Biochemist: The target is primosomal replication protein N: MNRVDLIAHVEEISPLRYTPSGLPVVEFRLIHESETEEAGIVRKVRLNLKSIAVGILAEKLIRQPLHTSLLFSGFLASGKNSKSVIFHIHSYQTVS

The starting antibody Fv is: VH: QVQLQQSGPELEKPGASVKISCKASGYTDDNFAFNWVKQSHGKSLEWIGLIDYATGETSYNQKFRGKATLTVDKSSSTAYMDLLSLTSEDSAVYFCAREDIFDTKFDYWGSGTPVTVSS VL: DIELTQSPAIMSASPGEKVTMTCSASSSDSPIHWYQQKSGTSPKRWIYDVSKLESGVPGRFSGSGSGNSYSLTISSVEAEDDATYYCQQGRQLPATFGSGTKVEIK

The predicted pose of the binder on its target:
Amino acid sequence: MNRVDLIAHVEEISPLRYTPSGLPVVEFRLIHESETEEAGIVRKVRLNLKSIAVGILAEKLIRQPLHTSLLFSGFLASGKNSKSVIFHIHSYQTVS
Amino acid sequence: QVQLQQSGPELEKPGASVKISCKASGYTDDNFAFNWVKQSHGKSLEWIGLIDYATGETSYNQKFRGKATLTVDKSSSTAYMDLLSLTSEDSAVYFCAREDIFDTKFDYWGSGTPVTVSS
Amino acid sequence: DIELTQSPAIMSASPGEKVTMTCSASSSDSPIHWYQQKSGTSPKRWIYDVSKLESGVPGRFSGSGSGNSYSLTISSVEAEDDATYYCQQGRQLPATFGSGTKVEIK
């Protein structure tokens, strides 16, 4: 299983671009901040995660206001050089 | 070096279905889409649709909705196209082509799968 | 759907001649890609994003255009350029192709 649910806001978002066939793509950065317990200690977590959306979702996301916290769902995959990680979103929704 | 290997020629009767395959090798990540293209003899190229390899999400040319179904099997690195309710108008060469989501400099095509529908 | 109209459908040229073919798009500012297809083979992308040559494409090929009108030019044709050339738009789905320009080298 490779499923990630992440509450985050969009920090940087690229202009909408298209693959050679015309498939819409947007690349963006998700910022997540939280506190979690690890080994009995509360730790502050900040994550800056390279992300992509493709197709109709890309067109929808480009219209989303920046800095709004949303619940993103998707999966993680390796980037081009196999050492980088990219979050592929397949949906997002409001948090409250 | 990315390579696409398509399944061999098909000969079918009207009303039958056929499943053709496109196996990818030599890639290092899942950030690409398979495109399928039809070429009838003496005619131009028609885009059928695409499937995102990572998500399985599809987009179809409306002309082929109900005719073509695209799937991927990540365990075998293979994309499939099912053609339903074959008629003589479906006789063509069918190409798979791969495009990268991030890097538009690369374009990879299979050698094509001829499909012949005869009565 | 974005319609592409290629012209001419067929042309003949002798080695060394300059040839130009056109692709008209029904929607402005479409990224145009060009494919070369030789008889019995799969299409091969030749020029992408209007003017960028694929790796290994001879320098005698060039692409240009903007708005609704795009061209592929071969400055001095060679026998190996005998093929059909298709334009394709990459601005919106469905992807669409022109009907092709067949170049015959004599």
């Amino acid at each position: 299983m490779n499923r990630v649910d992440l509450i985050a806001h969009v920090e940087e978002i690229s202009p909408l671009r298209y693959t050679p066939s015309g498939l819409p793509v947007v690349e963006f950065r998700l910022i997540h901040e939280s506190e979690t317990e690890e080994a009995g200690i509360v730790r502050k977590v900040r994550l800056n995660l390279k992300s992509i959306a493709v197709g109709i979702l890309a067109e929808k996301l480009i219209r989303q206001p920046l800095h709004t916290s949303l619940l993103f769902s998707g999966f993680l995959a390796s980037g081009k050089n196999s050492k980088s990680v990219i979050f592929h979103i397949h949906s997002y929704q409001t948090v409250s | 070096q990315v390579q696409l290997q398509q399944s061999g020629p098909e000969l079918e009767k009207p009303g039958a279905s056929v499943k053709i395959s496109c196996k990818a090798s030599g890639y290092t990540d899942d950030n690409f889409a398979f495109n399928w293209v039809k070429q009838s003899h003496g005619k131009s190229l028609e885009w059928i649709g695409l499937i995102d390899y990572a998500t399985g999400e599809t987009s179809y040319n409306q002309k082929f909705r109900g005719k073509a179904t695209l799937t991927v099997d990540k365990s075998s690195s293979t994309a499939y196209m099912d053609l339903l309710s074959l008629t003589s108008e479906d006789s063509a060469v069918y190409f798979c082509a791969r495009e990268d989501i991030f890097d538009t400099k690369f374009d990879y095509w299979g050698s094509g799968t001829p499909v012949t529908v005869s009565s | 759907d974005i319609e592409l109209t290629q012209s001419p459908a067929i042309m003949s040229a002798s080695p060394g001649e300059k040839v130009t073919m056109t692709c008209s798009a029904s929607s402005s500012d479409s990224p145009i890609h060009w494919y070369q297809q030789k008889s019995g083979t799969s299409p091969k992308r030749w020029i992408y994003d209007v003017s960028k040559l694929e790796s290994g494409v001879p320098g005698r090929f060039s692409g240009s255009g903007s708005g609704n009108s795009y061209s592929l030019t071969i400055s001095s044709v060679e026998a190996e350029d005998d093929a059909t050339y298709y334009c394709q738009q990459g601005r919106q789905l469905p992807a669409t192709f022109g009907s092709g320009t067949k170049v015959e080298i004599k």

Structural biologist: All structures and binding outcomes here are computed predictions, not measurements.

Biochemist: Numbering each chain sequentially, with H: and L: marking the heavy and light chains and target residues unprefixed, is H:E99D likely to gain or lose affinity?

Structural biologist: Likely to lose a great deal. In CDR-H3, H:E99 hydrogen-bonds to T19 and S21 and lies against P20. The variant has no reliable pose. Aspartate keeps the charge but is one methylene shorter, so reach probably matters.

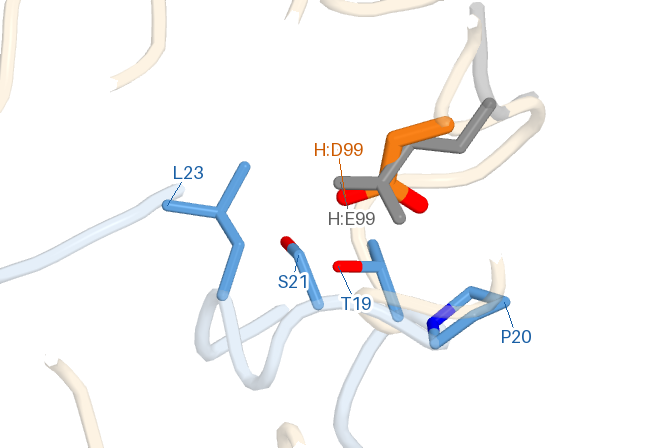
H:E99D on the earlier pose near T19, P20 and S21, with the old side chain gray, the new orange and target residues blue. Dashes in these pictures mark polar contacts in a single prediction; a bond that most other predictions lack is treated as absent in the text.

Biochemist: After H:F102D, H:F106Q, L:G90N and L:R91L, does the Fv bind more or less avidly?

Structural biologist: Far less avidly, the prediction suggests. H:F102 originally meets E27, I52 and I86, L:R91 hydrogen-bonds to Y18, L:G90 skims Y18 through G22, and H:F106 has no consistent contact. No convincing complex emerges afterward. Aspartate beside E27 and two isoleucines looks unfavorable, but any of the four could be responsible.

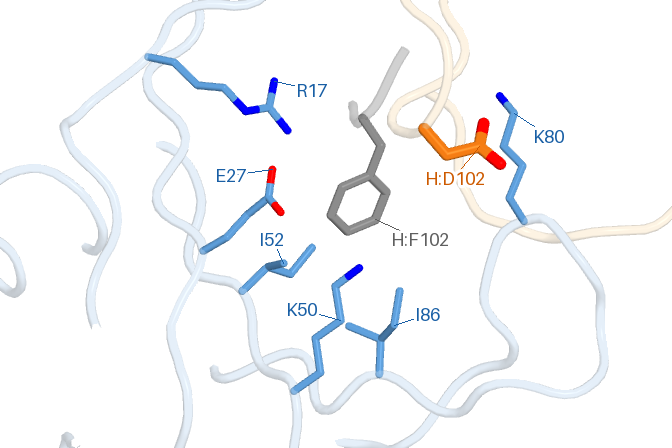
H:F102D on the earlier pose near E27, I52 and I86.

Biochemist: Predict which way L:H33T shifts affinity.

Structural biologist: Downward; predicted affinity drops sharply. This CDR-L1 histidine rests against P20 and hydrogen-bonds to its backbone. With threonine, placement becomes uncertain, perhaps because a small side chain cannot cover the proline ring.

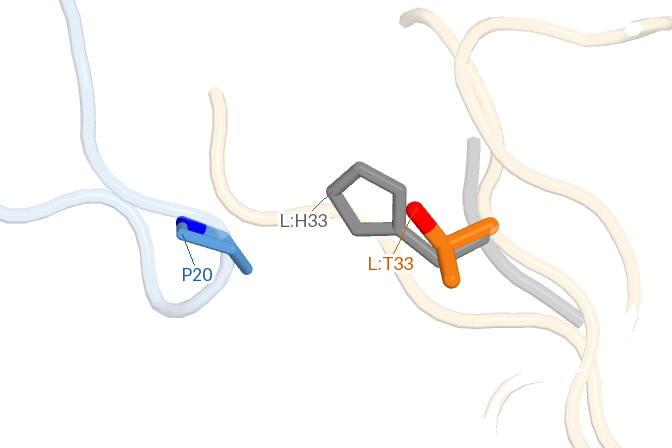
L:H33T on the earlier pose beside P20.

Biochemist: Any binding penalty from H:N35T with H:I101F?

Structural biologist: None; it's a predicted bonus, and this becomes the working design. H:F101 keeps the hydrogen bond from its backbone to R17 and trades V25 for L23, I52 and V54, a hydrophobic patch that plausibly suits the ring. H:T35 gives up a faint touch on S21. Elsewhere, H:N31 meets H88, H:W47 meets S21, and L:H33 loses its hydrogen bond while staying against P20. Neither substitution can be credited alone.

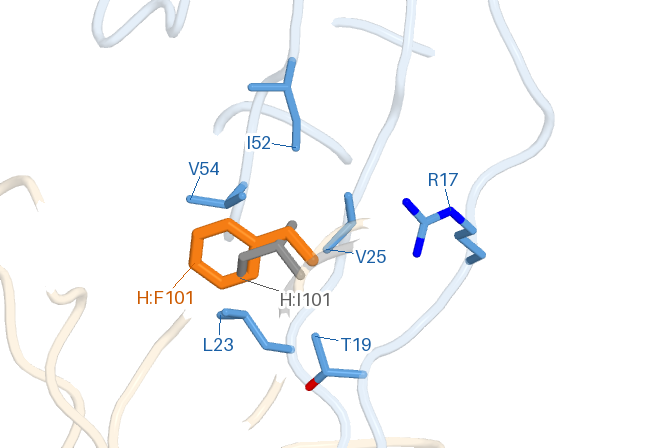
H:I101F among R17, L23, V25, I52 and V54.

Biochemist: In which direction do H:D29Y and H:F101H push binding?

Structural biologist: Steeply downward, by prediction. H:D29, in CDR-H1, lies against G79 and K80, while H:F101 covers the hydrophobic patch. The variant finds no dependable arrangement. A polar imidazole may suit that patch poorly, and removing an acid near K80 could also hurt.

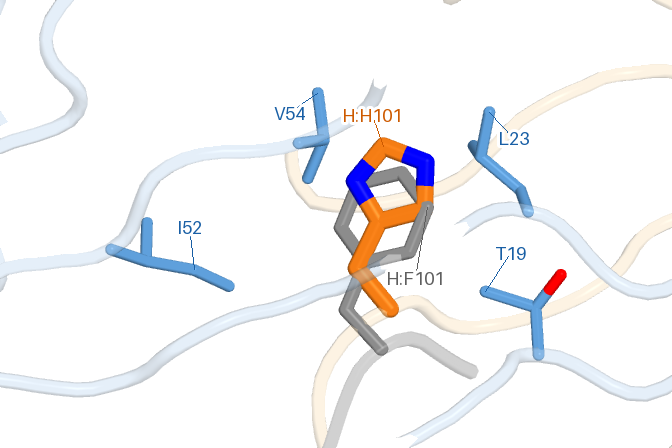
H:F101H near T19, L23, I52 and V54.

Biochemist: True or false: against the working design, H:D29Y with H:R98Q would favor binding.

Structural biologist: False; it is expected to disfavor binding. H:Y29 retains the contacts with G79 and K80. H:Q98 removes a positive charge near K80 and makes no lasting contact itself. That should ease repulsion, so the contacts don't explain the loss.

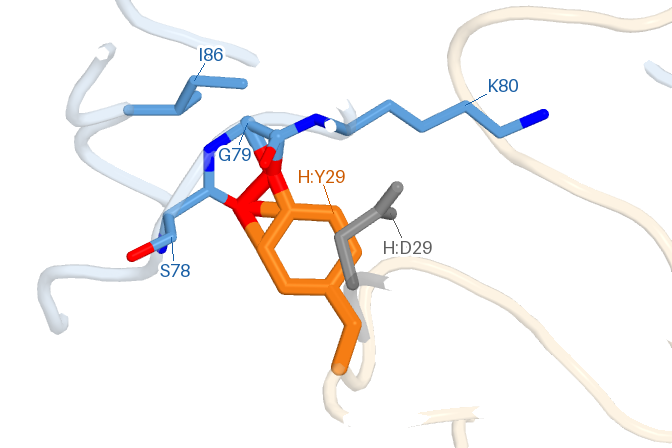
H:D29Y near S78, G79, K80 and I86.

Biochemist: Is a variant with H:A54M, L:H33A, L:R91W and L:L93H likely to gain or lose affinity?

Structural biologist: Likely to lose it, and the modelled pose shifts. H:M54 loses F75, L:H93 loses S21 through L23, and L:A33 touches Y18 instead of P20. L:W91 leaves Y18 for L16, E59, I62 and R63. New heavy-chain contacts form with P20 and H88, but CDR-H1 loses contacts with S78 through K80. The replacements apparently fail to compensate.

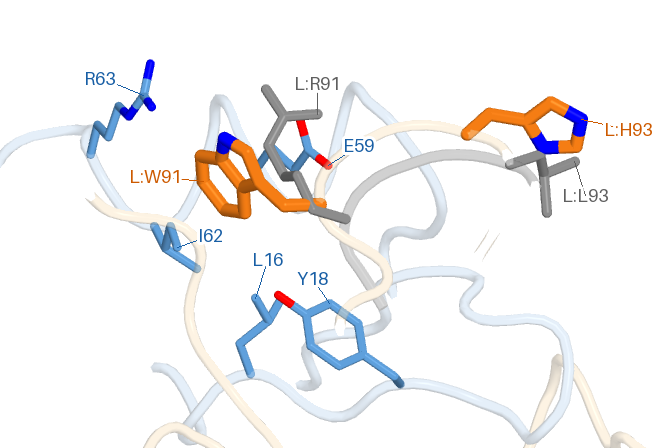
L:R91W and L:L93H near L16, Y18, E59, I62 and R63, with the old binder laid onto the new pose.

Biochemist: After H:R98V, L:H33Y, L:G90R and L:A95L, is binding more or less avid?

Structural biologist: Much less avid, as modelled. H:R98 sits near K80, while the three light-chain residues adjoin the P20–S21 turn. No trustworthy pose remains. Enlarging all three may crowd that turn, though their effects aren't separable.

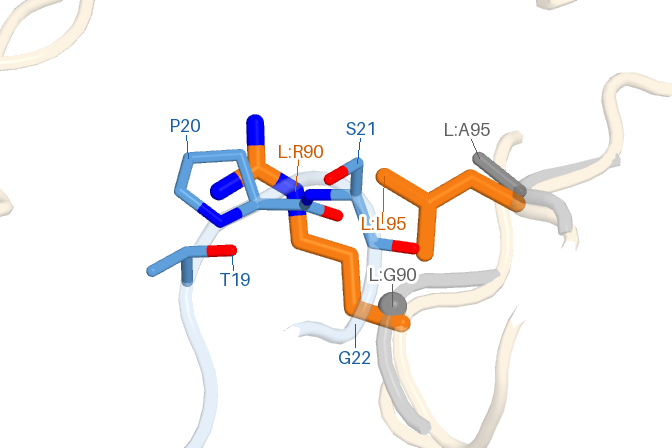
L:G90R and L:A95L on the earlier pose near T19 through G22.

Biochemist: Predict how H:D100S shifts affinity.

Structural biologist: Downward; computed affinity falls a long way. H:D100 forms a salt bridge with K80, and the serine variant cannot be placed reliably. A short, neutral hydroxyl presumably cannot replace that charge pairing.

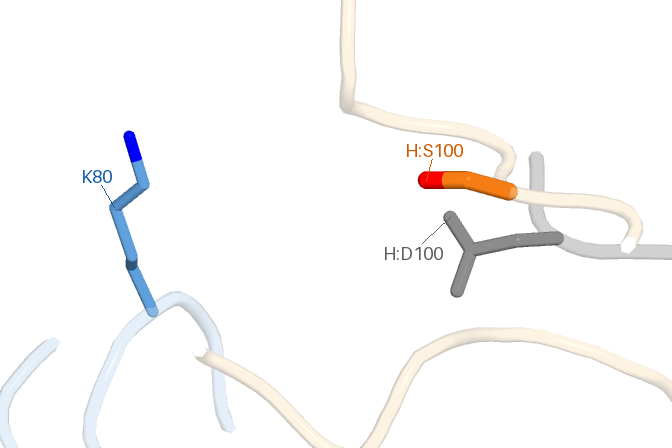
H:D100S beside K80.

Biochemist: Any binding penalty from H:D29Y alone?

Structural biologist: Yes, a large predicted penalty. Aspartate's contacts with G79 and K80 give way to an uncertain pose, so in this background the acid may help hold the lysine. The loss is milder alongside H:R98Q, possibly because less positive charge then faces K80.

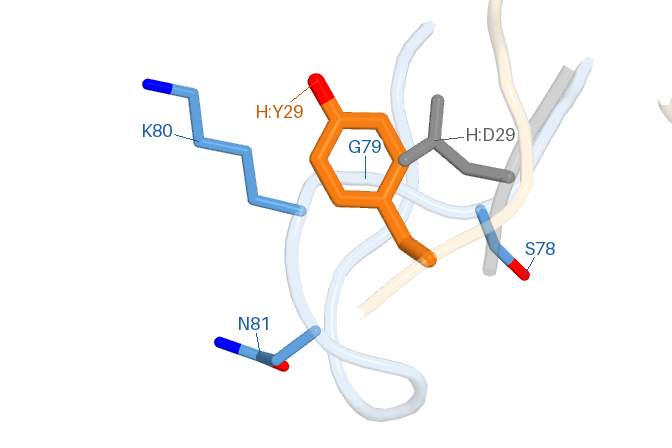
H:D29Y near S78, G79, K80 and N81.

Biochemist: Which way does H:D29Y with H:L50M push binding?

Structural biologist: Far downward, in the prediction. H:L50, in CDR-H2, normally touches L23, and the variant's contacts are unresolved. Since H:D29Y alone is also very costly, this says little about methionine.

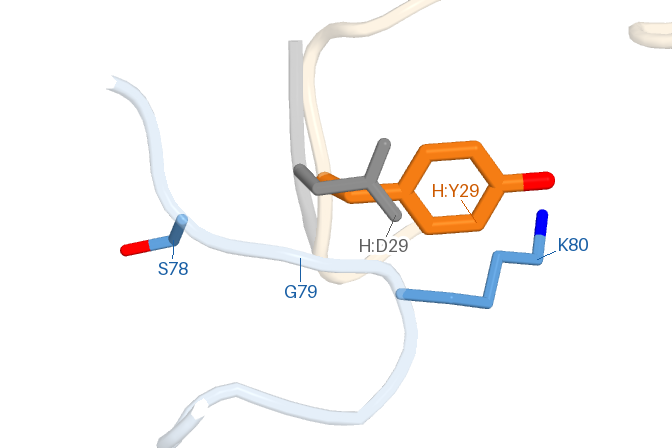
H:D29Y on the earlier pose near S78, G79 and K80.

Biochemist: True or false: L:G90I would favor binding.

Structural biologist: False; it is predicted to disfavor binding strongly. This CDR-L3 glycine just brushes Y18 through G22, and isoleucine yields no credible pose. There is probably too little room for a branched side chain.

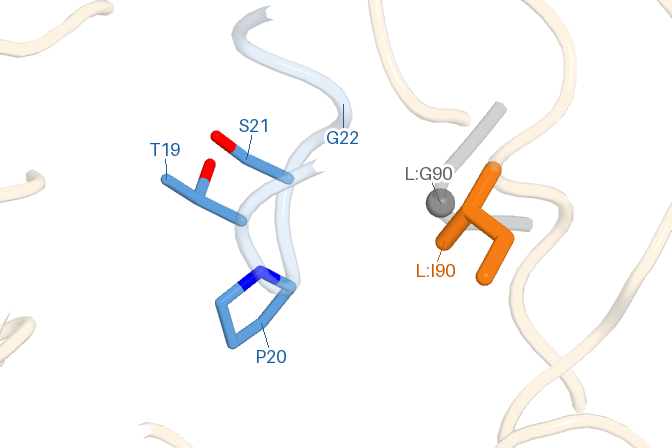
L:G90I on the earlier pose near T19 through G22.

Biochemist: Assess whether H:F106E is likely to gain or lose affinity.

Structural biologist: It is predicted to gain, and joins the working design. Phenylalanine at this CDR-H3 position has no persistent target contact, whereas glutamate grazes P20 and K80. H:D29 also gains a hydrogen bond to the K80 backbone. Direct contact is light, so electrostatic attraction to the lysine is a plausible explanation.

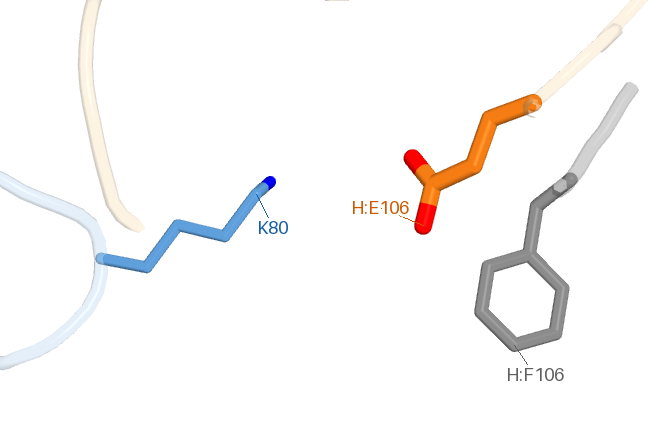
H:F106E near K80.

Biochemist: After H:D29Y, H:N31G, H:F102Y and H:T104N, does the Fv bind more or less avidly?

Structural biologist: More avidly, by prediction, so all four carry forward. H:Y102 keeps R17, I52 and I86, drops E27, and adds G79, K80 and H88. It hydrogen-bonds to H88 and the S78 backbone, the partners that H:N31 surrenders on becoming glycine. H:N104 hydrogen-bonds to the Y18 backbone and rests on T19 and P20, where threonine simply leans on Y18 and T19.

H:Y29 stays against G79 and K80 without aspartate's hydrogen bond. Elsewhere, H:W47 gains a hydrogen bond to S21, and H:R98 no longer sits close to K80. The new bonds may offset the cost of H:D29Y, but no substitution's share is isolated.

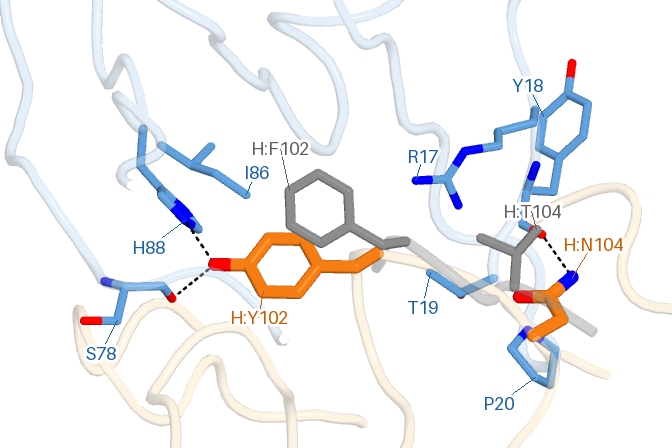
H:F102Y and H:T104N among R17 through P20, S78, I86 and H88.

Biochemist: Predict the direction in which H:D100S with L:P31Y shifts affinity.

Structural biologist: Downward; expected affinity drops severely. The H:D100 salt bridge to K80 is removed, and no clear pose survives. L:P31 has no regular target contact, and the earlier result for H:D100S suggests serine alone could account for the loss.

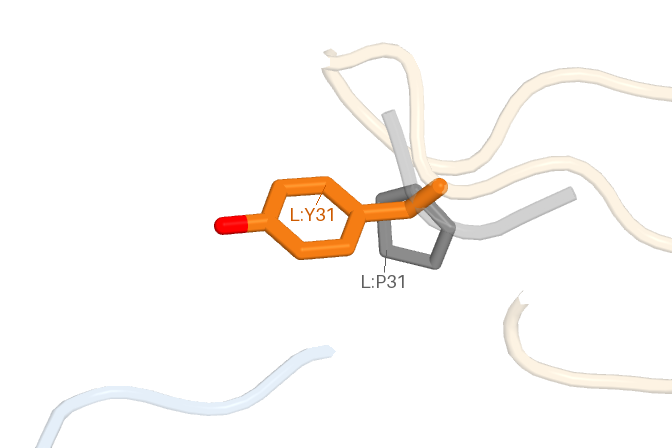
L:P31Y on the earlier pose, with no target residue close enough to draw.

Biochemist: Which design comes out best?

Structural biologist: The one carrying H:D29Y, H:N31G, H:N35T, H:I101F, H:F102Y, H:T104N and H:F106E, with the light chain unchanged. Its interface is confidently modelled, and its predicted binding is far better than the starting design's.

Its sequence is: VH: QVQLQQSGPELEKPGASVKISCKASGYTYDGFAFTWVKQSHGKSLEWIGLIDYATGETSYNQKFRGKATLTVDKSSSTAYMDLLSLTSEDSAVYFCAREDFYDNKEDYWGSGTPVTVSS VL: DIELTQSPAIMSASPGEKVTMTCSASSSDSPIHWYQQKSGTSPKRWIYDVSKLESGVPGRFSGSGSGNSYSLTISSVEAEDDATYYCQQGRQLPATFGSGTKVEIK

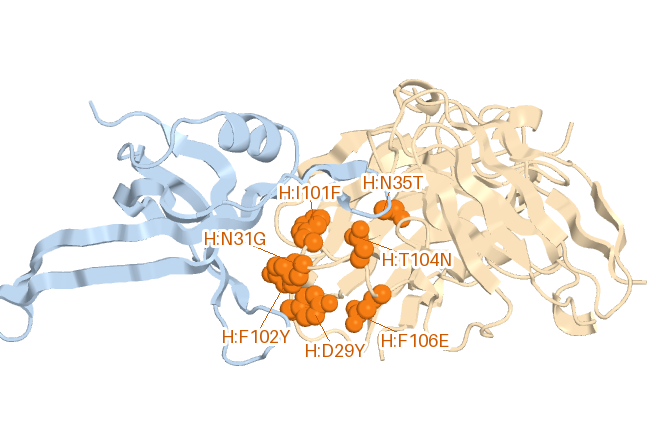
The whole final complex, with the target pale blue, the binder pale orange and side chains differing from the start as orange spheres.

Biochemist: What does this target want from a binder?

Structural biologist: The predictions favor an interface led by CDR-H3. Acids surround K80, with H:D100, H:D103 and H:E106 all forming salt bridges in the final complex. H:F101 supplies a hydrophobic ring for L23 and V54, while H:Y102 covers I52 and I86 and hydrogen-bonds to S78 and H88, although both arrive with other substitutions.

The Y18–G22 stretch favors glutamate's reach at H:E99, supported by hydrogen bonds from H:N104, H:W47, L:Q88 and L:R91, and by the L:H33 ring against P20.

The predictions argue against shortening H:E99, neutralizing H:D100, shrinking L:H33 or adding bulk at L:G90, and more tentatively against strongly polar replacements for the two CDR-H3 aromatics. H:D29Y depends on context: costly alone, it is tolerated in the final combination.